Side-chain substitutions in an antibody against a bacterial endonuclease

The site on this bacterial endonuclease posed a mixed chemical problem. Backbone groups along a strand and at the end of a helix offered hydrogen bonds, which demand precise geometry, while aromatic and aliphatic side chains beside them offered nonpolar surface to cover.

The target sequence was: MVYWVYILFSVNAQKRYIGQTDDLDRRVREHNDPSHNTMKFTSKHPGPWVLVYSEQYETRSEAMRRERWFKSGRGRAWLDAQGIGRASPPGAD

The starting antibody Fv was: VH: QVQLQESGPGLVKPSETLSLTCTVSGFSIRSSEIHWVRQAPGKGLEWLGVIFAPIFTNYNTPFTSRLTISVDTSKNQFSLKLSSVTAADTAVYYCARQNSPGLDHWGQGTLVTVSS VL: EIVLTQSPDFQSVTPKEKVTITCRASQSIDDDLHWYQQKPDQSPKLLIKHASTLQSGIPSRFSGSGSGTDFTLTINSLEAEDAATYYCQQSATAPWTFGQGTKLEIK

This is the structural model for those sequences.
């Protein structure tokens, strides 16, 4: 069983979204479908939401722990240090 | 089963462009992070850059003017181009998949020799 | 750029002994440090991720420890098949960097 931690970015919102799921393709579609979107954050901000980063885990516990870490100050700093979900560094085209 | 395989010409002339392909299978190319790493003969590992598919790249500083990493999702392929090569670019070139920042799957590597 | 310095560069070891390899980072990288094994003519293989988490399929004789700037890879009872070059690698900040490597040979 594969569990995903994933990062979406909306250029229109200029915002990152961090989530966890067991079906990445379906969840990304749900984030972008106003009639199915039950997520508080992405339903309140303009899309489209583009997948920009992901990690796979064997257990839900691992994925949830990593999701919480990404939502912390340290995790957000790590994403910034990689250039994930921000104005692209040189060579990102 | 996750697989990566590098391919490309084994010999490139100085000042030309080195062009490699990494063909992948067993995972979603649309949601993957692929790194390129090289190793000069008898030397250590050198990180070249990463593509966070589908569009974000980050390159090691010495290579920012010469390196392009790209993806073609319809072909399950990642590509590396390194321009203006010299003998110092002779190395085994690897593509590797990132999972939870570790590079958990590597291609077999392909030797590229830069020589006249 | 974060420089990783491994010690020793080379070590000749006897089977069944405990082997310790160190990696020192030029600045704090928390636990964003990973260990790889590379046998001759092979690609690197991930052993340890996030300083101490054993990668699936890796024998339990391998372990990792440390955080911040000082990290250790331990092989608790060396097997002949462990003769290889070992690299640490940081993922705290781009560009990602590797240590210079530690070569283990069997006596």
């Amino acid at each position: 069983m594969v569990y995903w931690v994933y990062i979406l970015f909306s250029v229109n919102a200029q915002k990152r979204y961090i989530g966890q799921t067991d079906d990445l393709d379906r969840r990304v579609r749900e984030h972008n479908d106003p009639s199915h979107n039950t997520m508080k954050f992405t339903s309140k901000h303009p899309g489209p939401w583009v997948l920009v980063y992901s990690e796979q885990y064997e257990t839900r516990s691992e994925a949830m722990r990593r999701e919480r870490w990404f939502k912390s100050g340290r995790g957000r700093a790590w994403l910034d240090a990689q250039g994930i979900g921000r104005a692209s560094p040189p060579g990102a085209d | 089963q996750v697989q990566l395989q590098e391919s490309g010409p084994g010999l490139v002339k100085p000042s030309e462009t080195l062009s490699l392909t990494c063909t992948v299978s067993g995972f979603s190319i649309r949601s993957s992070e692929i790194h390129w790493v090289r190793q000069a003969p008898g030397k250590g590992l050198e990180w070249l850059g990463v593509i966070f598919a589908p569009i974000f790249t980050n390159y090691n500083t010495p290579f920012t003017s010469r390196l392009t990493i790209s993806v073609d999702t319809s072909k399950n392929q990642f590509s590396l181009k390194l321009s203006s090569v010299t003998a110092a670019d002779t190395a085994v070139y690897y593509c590797a998949r990132q999972n939870s920042p570790g590079l958990d799957h590597w291609g077999q590597g392909t030797l590229v020799t830069v020589s006249s | 750029e974060i420089v990783l310095t491994q010690s020793p560069d080379f070590q000749s070891v006897t089977p069944k002994e405990k082997v310790t390899i160190t990696c020192r980072a030029s600045q704090s990288i928390d636990d964003d440090l990973h260990w790889y094994q590379q046998k001759p003519d092979q690609s690197p293989k991930l052993l340890i991720k996030h300083a101490s988490t054993l990668q699936s399929g890796i024998p339990s004789r391998f372990s990792g420890s440390g955080s911040g700037t000082d990290f250790t890879l331990t092989i608790n009872s060396l097997e002949a098949e462990d003769a290889a070059t070992y690299y640490c690698q940081q993922s705290a900040t781009a560009p990602w960097t590797f240590g210079q490597g530690t070569k283990l040979e069997i006596k």

Nothing here was made or assayed, and all structures and binding effects were predictions. The prefixes H: and L: mark the antibody's heavy and light chains, and unprefixed residues belong to the target. Numbering runs sequentially along each chain and follows no antibody scheme.

Initially, the heavy chain lay mainly along V52 to Y57, while the light chain met R74, W78 and Q82. Each mutant was built on and compared with the reference, the best design up to that point.

The mutant with Y to W at position H:59 was predicted to leave the antibody about as able to bind the target. Neither ring made lasting contact from this CDR-H2 position. Nearby, H:A53 reached V52 and H:F56 reached R86 and A87, but H:N99 lost its hydrogen bond to the Q56 backbone. Tyrosine stayed.

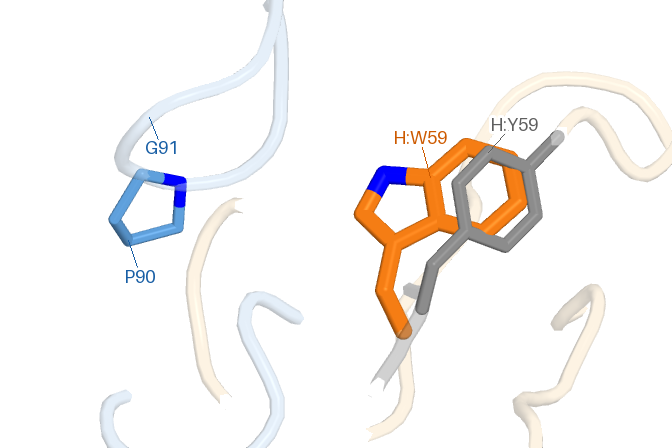
Y to W at position H:59, with the old side chain gray, the new one orange, and target residues P90 and G91 blue. The close-ups each come from a single predicted structure, whose polar contacts are dashed; the description keeps to bonds found in a majority of the models.

W to Y at position L:96 seemed to leave the modelled affinity lower. The CDR-L3 tryptophan had hydrogen-bonded to Q82, and the mutant could not be placed reliably on the target. Tyrosine can also donate a hydrogen bond, but perhaps not from the spot the indole occupied.

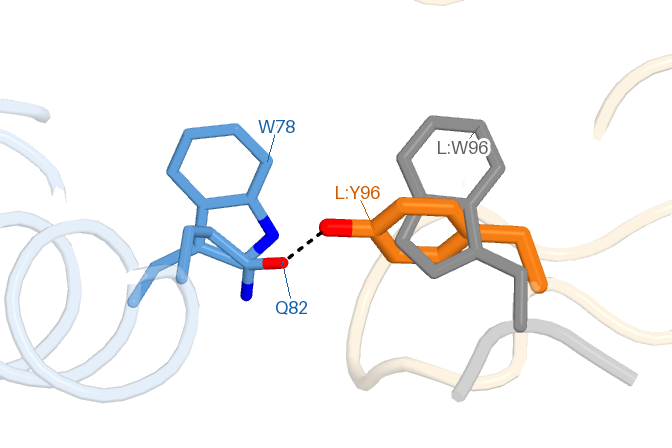
W to Y at position L:96, with target W78 and Q82.

The predicted affinity conferred by I to T at position H:55 exceeded that of the reference. Isoleucine had made no persistent contact, whereas threonine rested against V50, and nearby H:A53 gained L51 and V52. The smaller, more polar residue may have let CDR-H2 settle closer to the strand. This mutant became the reference.

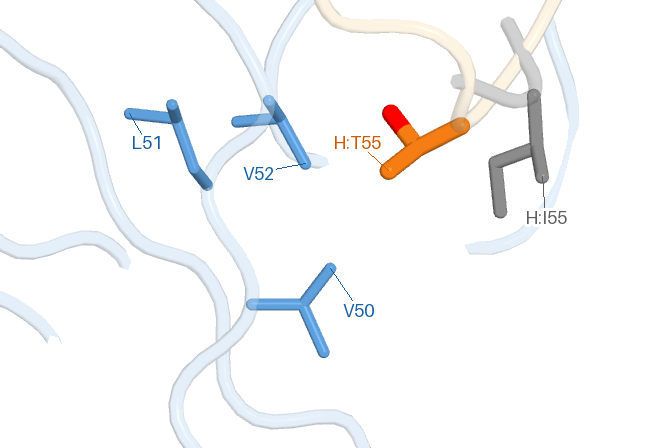
I to T at position H:55, with target V50, L51 and V52.

For R to E at position H:97, the verdict was greatly diminished predicted affinity. The arginine, at the base of CDR-H3, had only grazed Q56, and the mutant had no dependable bound structure. So slight a contact did not explain the loss. Reversing the charge may have disturbed the loop or its attraction to the target.

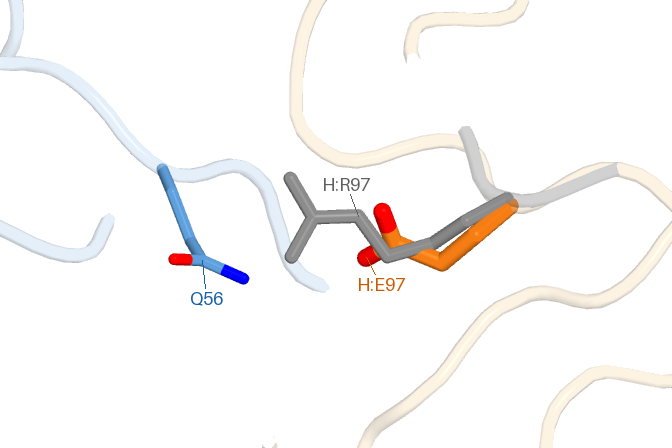
R to E at position H:97, laid onto the reference pose, with target Q56.

According to the prediction, the mutant with A to F at position L:92 bound much as the reference did. Both residues hydrogen-bonded to Q82 through their own backbone, and the ring added no contact, while H:S100 slipped from Y57. A bond made by the main chain can be indifferent to the side chain. Alanine remained.

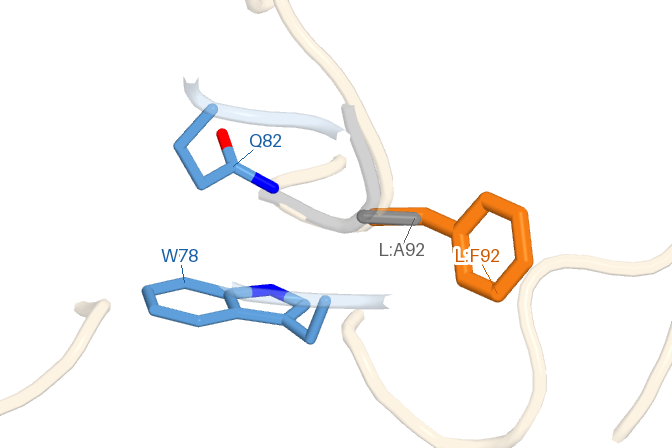
A to F at position L:92, with target W78 and Q82.

Following T to K at position L:93, the complex was computed to be more stable. Threonine had hydrogen-bonded to the A81 backbone, whereas lysine simply lay against A81, and H:A53 lost touch with V52. These contacts did not account for the gain. The positive charge may have helped, though no salt bridge appeared. Lysine was carried forward.

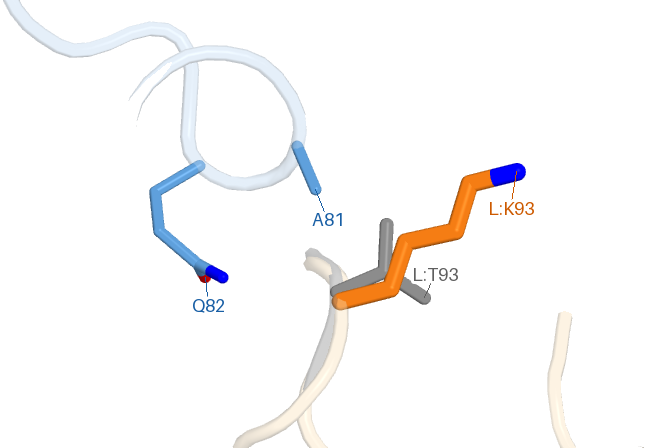
T to K at position L:93, with target A81 and Q82.

N to W at position H:58 was expected to leave the antibody far less able to bind. This CDR-H2 asparagine had hydrogen-bonded to the Q82 backbone, and tryptophan leaned on P90 instead. H:F56 also lost I84, H:P101 lost W78, and L:A94 lost its backbone hydrogen bond with A81. The bulky ring probably both removed a polar anchor and displaced the surrounding loops.

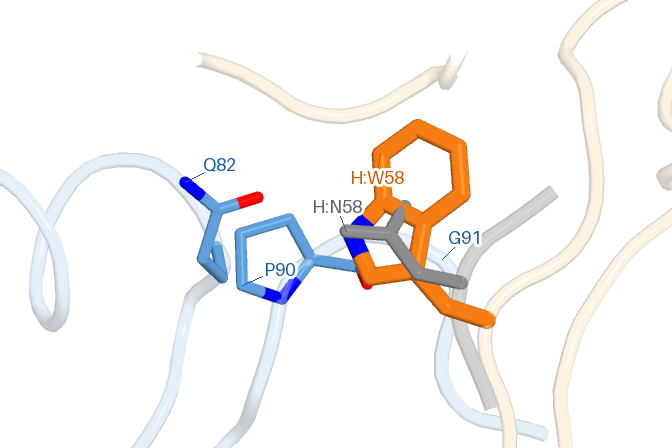
N to W at position H:58, with target Q82, P90 and G91.

Together, F to D at position H:52 and D to E at position L:32 appeared to leave predicted affinity far lower. The phenylalanine had covered Y53 and I84, while the CDR-L1 aspartate had merely brushed W78. No trustworthy complex emerged. Putting a charge against a nonpolar patch was the likelier cause, but the substitutions were not tried separately.

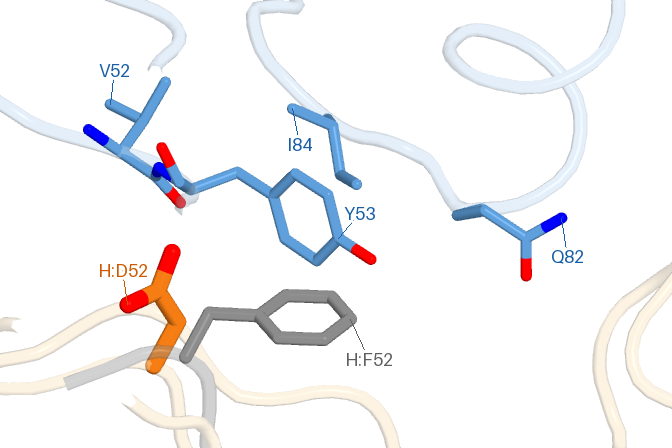
F to D at position H:52, laid onto the reference pose, with target V52, Y53, Q82 and I84.

The computed affinity conferred by K to M at position L:93 trailed that of the reference. Methionine lay against A81 as lysine had, but H:N99 stopped resting on Q56 and H:P101 left E55. Because methionine is similarly long and flexible but neutral, the comparison suggested that lysine's charge mattered.

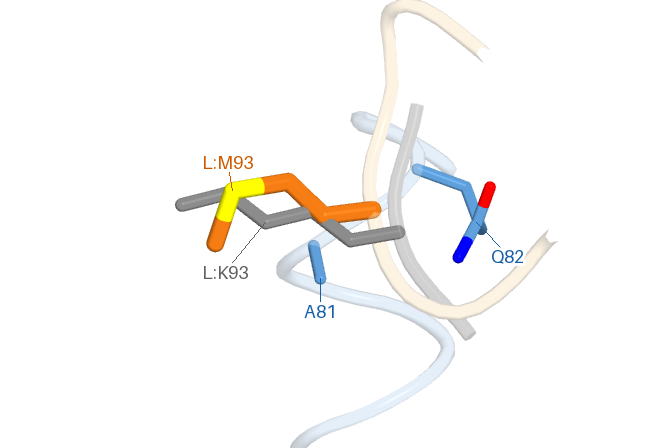
K to M at position L:93, with target A81 and Q82.

With T to I at position H:55 and K to I at position L:93, predicted affinity was sharply diminished. At H:55, faint contact with V50 and L51 shrank to V50 alone. At L:93, isoleucine only skimmed A81 and Q82, where lysine had sat against A81. H:R30 gained a salt bridge with D25 and H:N99 a hydrogen bond to the Q56 backbone, but H:P101 lost E55 and W78, and L:A94 its bond with A81. Two earlier gains had been removed at once, so both substitutions plausibly contributed.

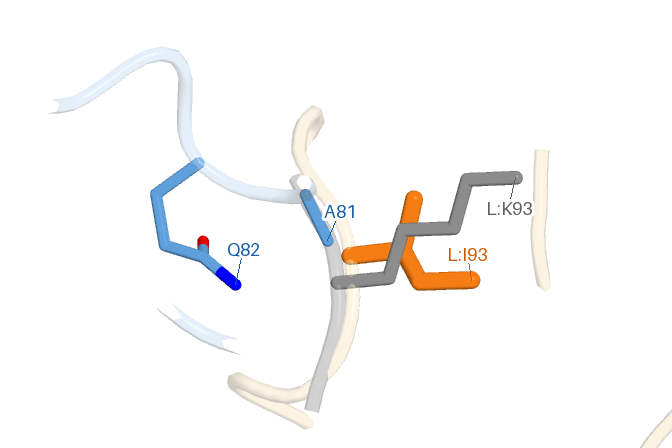
K to I at position L:93, with target A81 and Q82.

By the prediction, the mutant with S to Q at position H:100 bound better than the reference. Serine had touched E55 and Y57. Glutamine gave up E55, kept Y57 and added a hydrogen bond to the Q56 backbone. Its longer reach probably gave CDR-H3 a further hold on the strand, and it joined the reference.

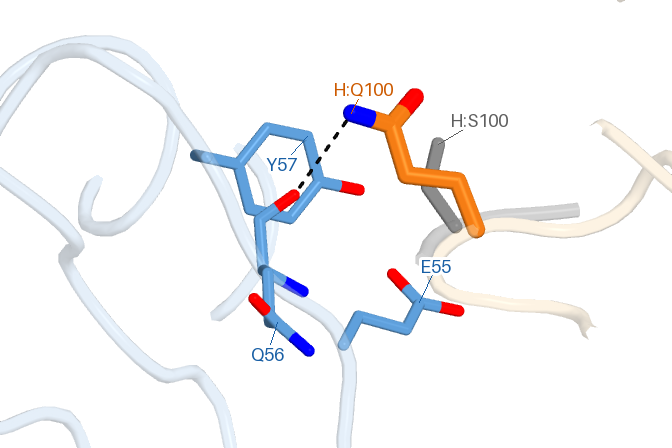
S to Q at position H:100, with target E55, Q56 and Y57.

After N to L at position H:58, the complex was predicted to be far less stable. Asparagine had bonded to the Q82 backbone and touched P89, while the mutant's placement was uncertain. Leucine is close to asparagine in size but has no polar group, which suggested that bulk had not been tryptophan's only problem here.

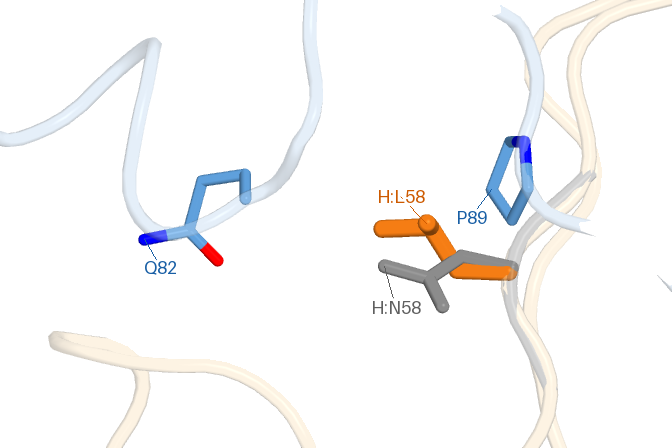
N to L at position H:58, laid onto the reference pose, with target Q82 and P89.

The mutant combining N to D at position H:58 with Y to H at position H:59 was modelled as far less able to bind, and its contacts could not be assigned. The asparagine had held the Q82 backbone, while the tyrosine had no stable partner. Aspartate keeps asparagine's shape but cannot normally donate a hydrogen bond to a carbonyl. That could explain the loss, although histidine may have shared the blame.

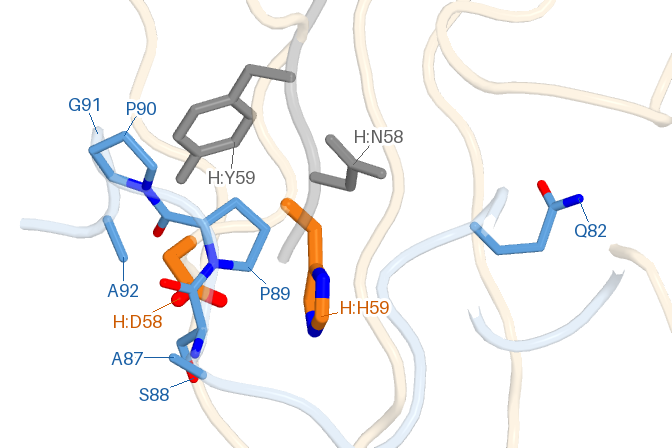
N to D at position H:58 and Y to H at position H:59, laid onto the reference pose, with target Q82 and A87 through A92.

T to Y at position H:57 seemed to leave computed affinity about where it was. Threonine had scarcely reached P89. Tyrosine lay against S88 and P89, and H:T55 gained contact with V50 and a hydrogen bond to the L51 backbone. The added contacts brought no clear benefit, possibly in part because the target's tail was flexible. Threonine was kept.

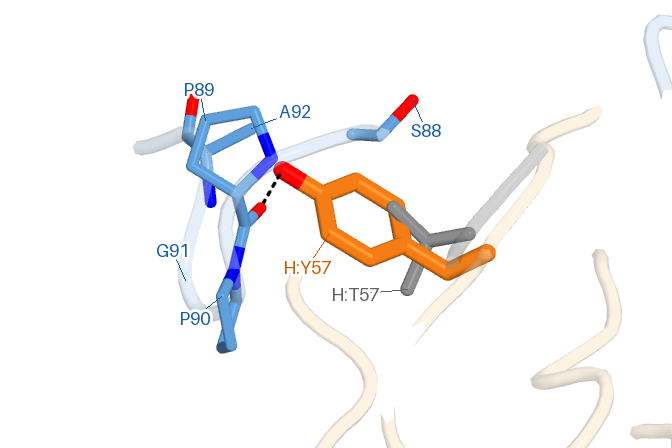
T to Y at position H:57, with target S88 through A92.

The predicted affinity conferred by N to D at position H:99 fell far behind that of the reference. Asparagine had rested on Q56, with their backbones hydrogen-bonded, and the mutant gave no credible bound arrangement. Since the shape hardly changed, the negative charge was the likely cause, perhaps through repulsion from nearby E55.

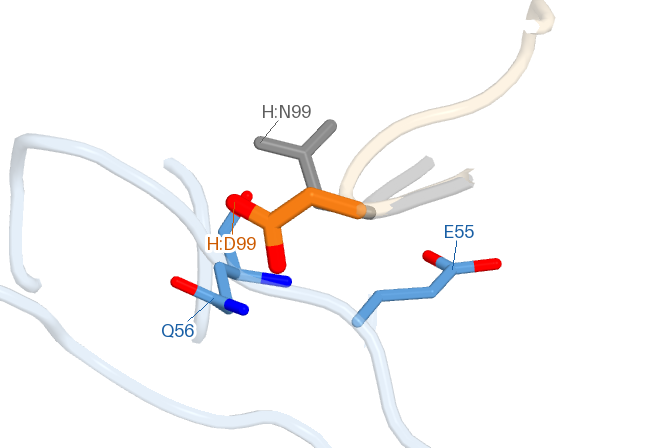
N to D at position H:99, laid onto the reference pose, with target E55 and Q56.

For E to I at position H:33 paired with N to T at position H:99, the verdict was improved predicted affinity. In CDR-H1, isoleucine kept glutamate's contact with Y53 but gave up S54, including hydrogen bonds to its backbone and side chain. Threonine preserved asparagine's backbone bond and contact with Q56, while H:F56 lost G83. Avoiding a buried charge may have outweighed the lost bonds, but neither substitution could be credited alone. Both entered the reference.

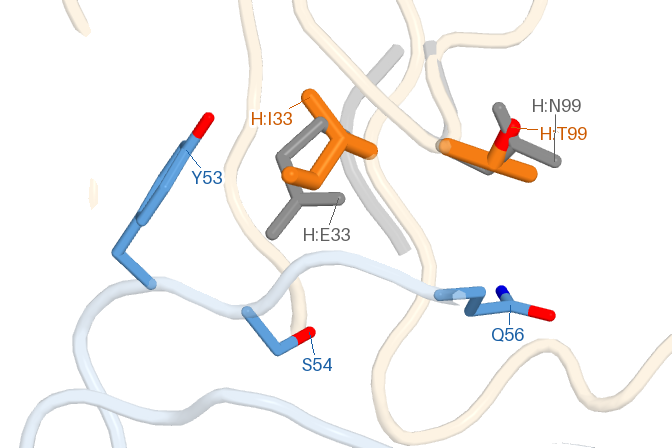
N to T at position H:99 and E to I at position H:33, with target Y53, S54 and Q56.

According to the prediction, the mutant with D to S at position L:30 bound about as well as the reference. The CDR-L1 aspartate's salt bridge with R74 vanished, and serine found no lasting partner. Salt bridges often repay little more than the cost of shedding water, which may have applied here. Aspartate stayed.

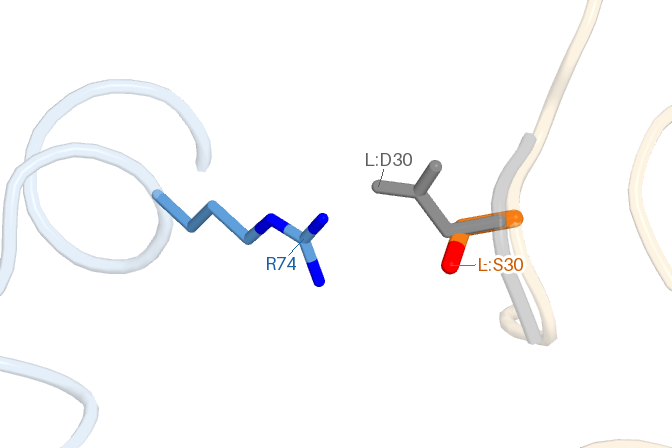
D to S at position L:30, with target R74.

Following I to W at position H:33 and A to N at position L:94, the modelled complex was far less stable. Tryptophan kept Y53 and added I84 and a hydrogen bond to the S54 backbone. Asparagine kept alanine's backbone bond with A81 and contact with Q82, adding a bond to the Q82 backbone. Meanwhile H:F52 exchanged I84 for L51. The richer contacts did not explain the loss, though either larger residue may have crowded the interface. Neither was kept.

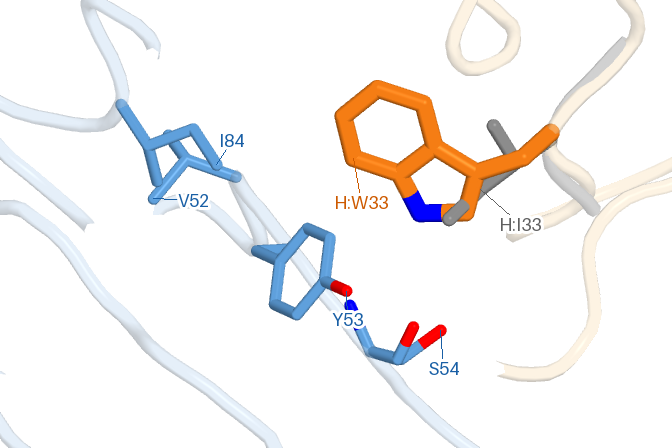
I to W at position H:33, with target V52, Y53, S54 and I84.

The best design overall carried E to I at position H:33, I to T at H:55, N to T at H:99, S to Q at H:100 and T to K at L:93. It was predicted to bind far better than the starting antibody, and its interface was modelled with confidence.

Its sequence was: VH: QVQLQESGPGLVKPSETLSLTCTVSGFSIRSSIIHWVRQAPGKGLEWLGVIFAPTFTNYNTPFTSRLTISVDTSKNQFSLKLSSVTAADTAVYYCARQTQPGLDHWGQGTLVTVSS VL: EIVLTQSPDFQSVTPKEKVTITCRASQSIDDDLHWYQQKPDQSPKLLIKHASTLQSGIPSRFSGSGSGTDFTLTINSLEAEDAATYYCQQSAKAPWTFGQGTKLEIK

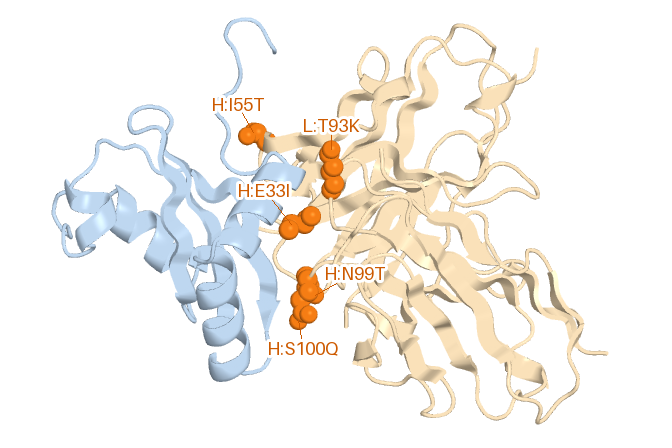
The whole final complex, with the target pale blue, the antibody pale orange, and side chains that differ from the start as orange spheres.

Against this target, the predictions favored a binder that held the backbone in two regions. Along the strand, H:S31 bonded to S54, and H:T99 and H:Q100 to the Q56 backbone, with neutral polar residues preferred at H:99 and a long amide at H:100. At the helix end, H:N58, L:W96 and the backbone of L:S91, L:A92 and L:A94 gathered around W78, A81 and Q82. Asparagine was favored at H:58, and tryptophan over tyrosine at L:96. Between these regions, the preferred design met Y53, I84 and W78 with aromatic H:F52, aliphatic H:I33 and H:P101, while H:Q98 hydrogen-bonded to Y53. A small polar residue suited H:55, and a positive one suited L:93.

The predictions disfavored replacing H:N58, enlarging H:33 and L:94 together, and adding negative charge to the heavy-chain loops. Every mutant with a new acid at H:52, H:58, H:97 or H:99 fared far worse, although only the last two were tried alone. Larger rings at H:57, H:59 and L:92 offered no clear predicted gain, and the salt bridge to R74 appeared dispensable.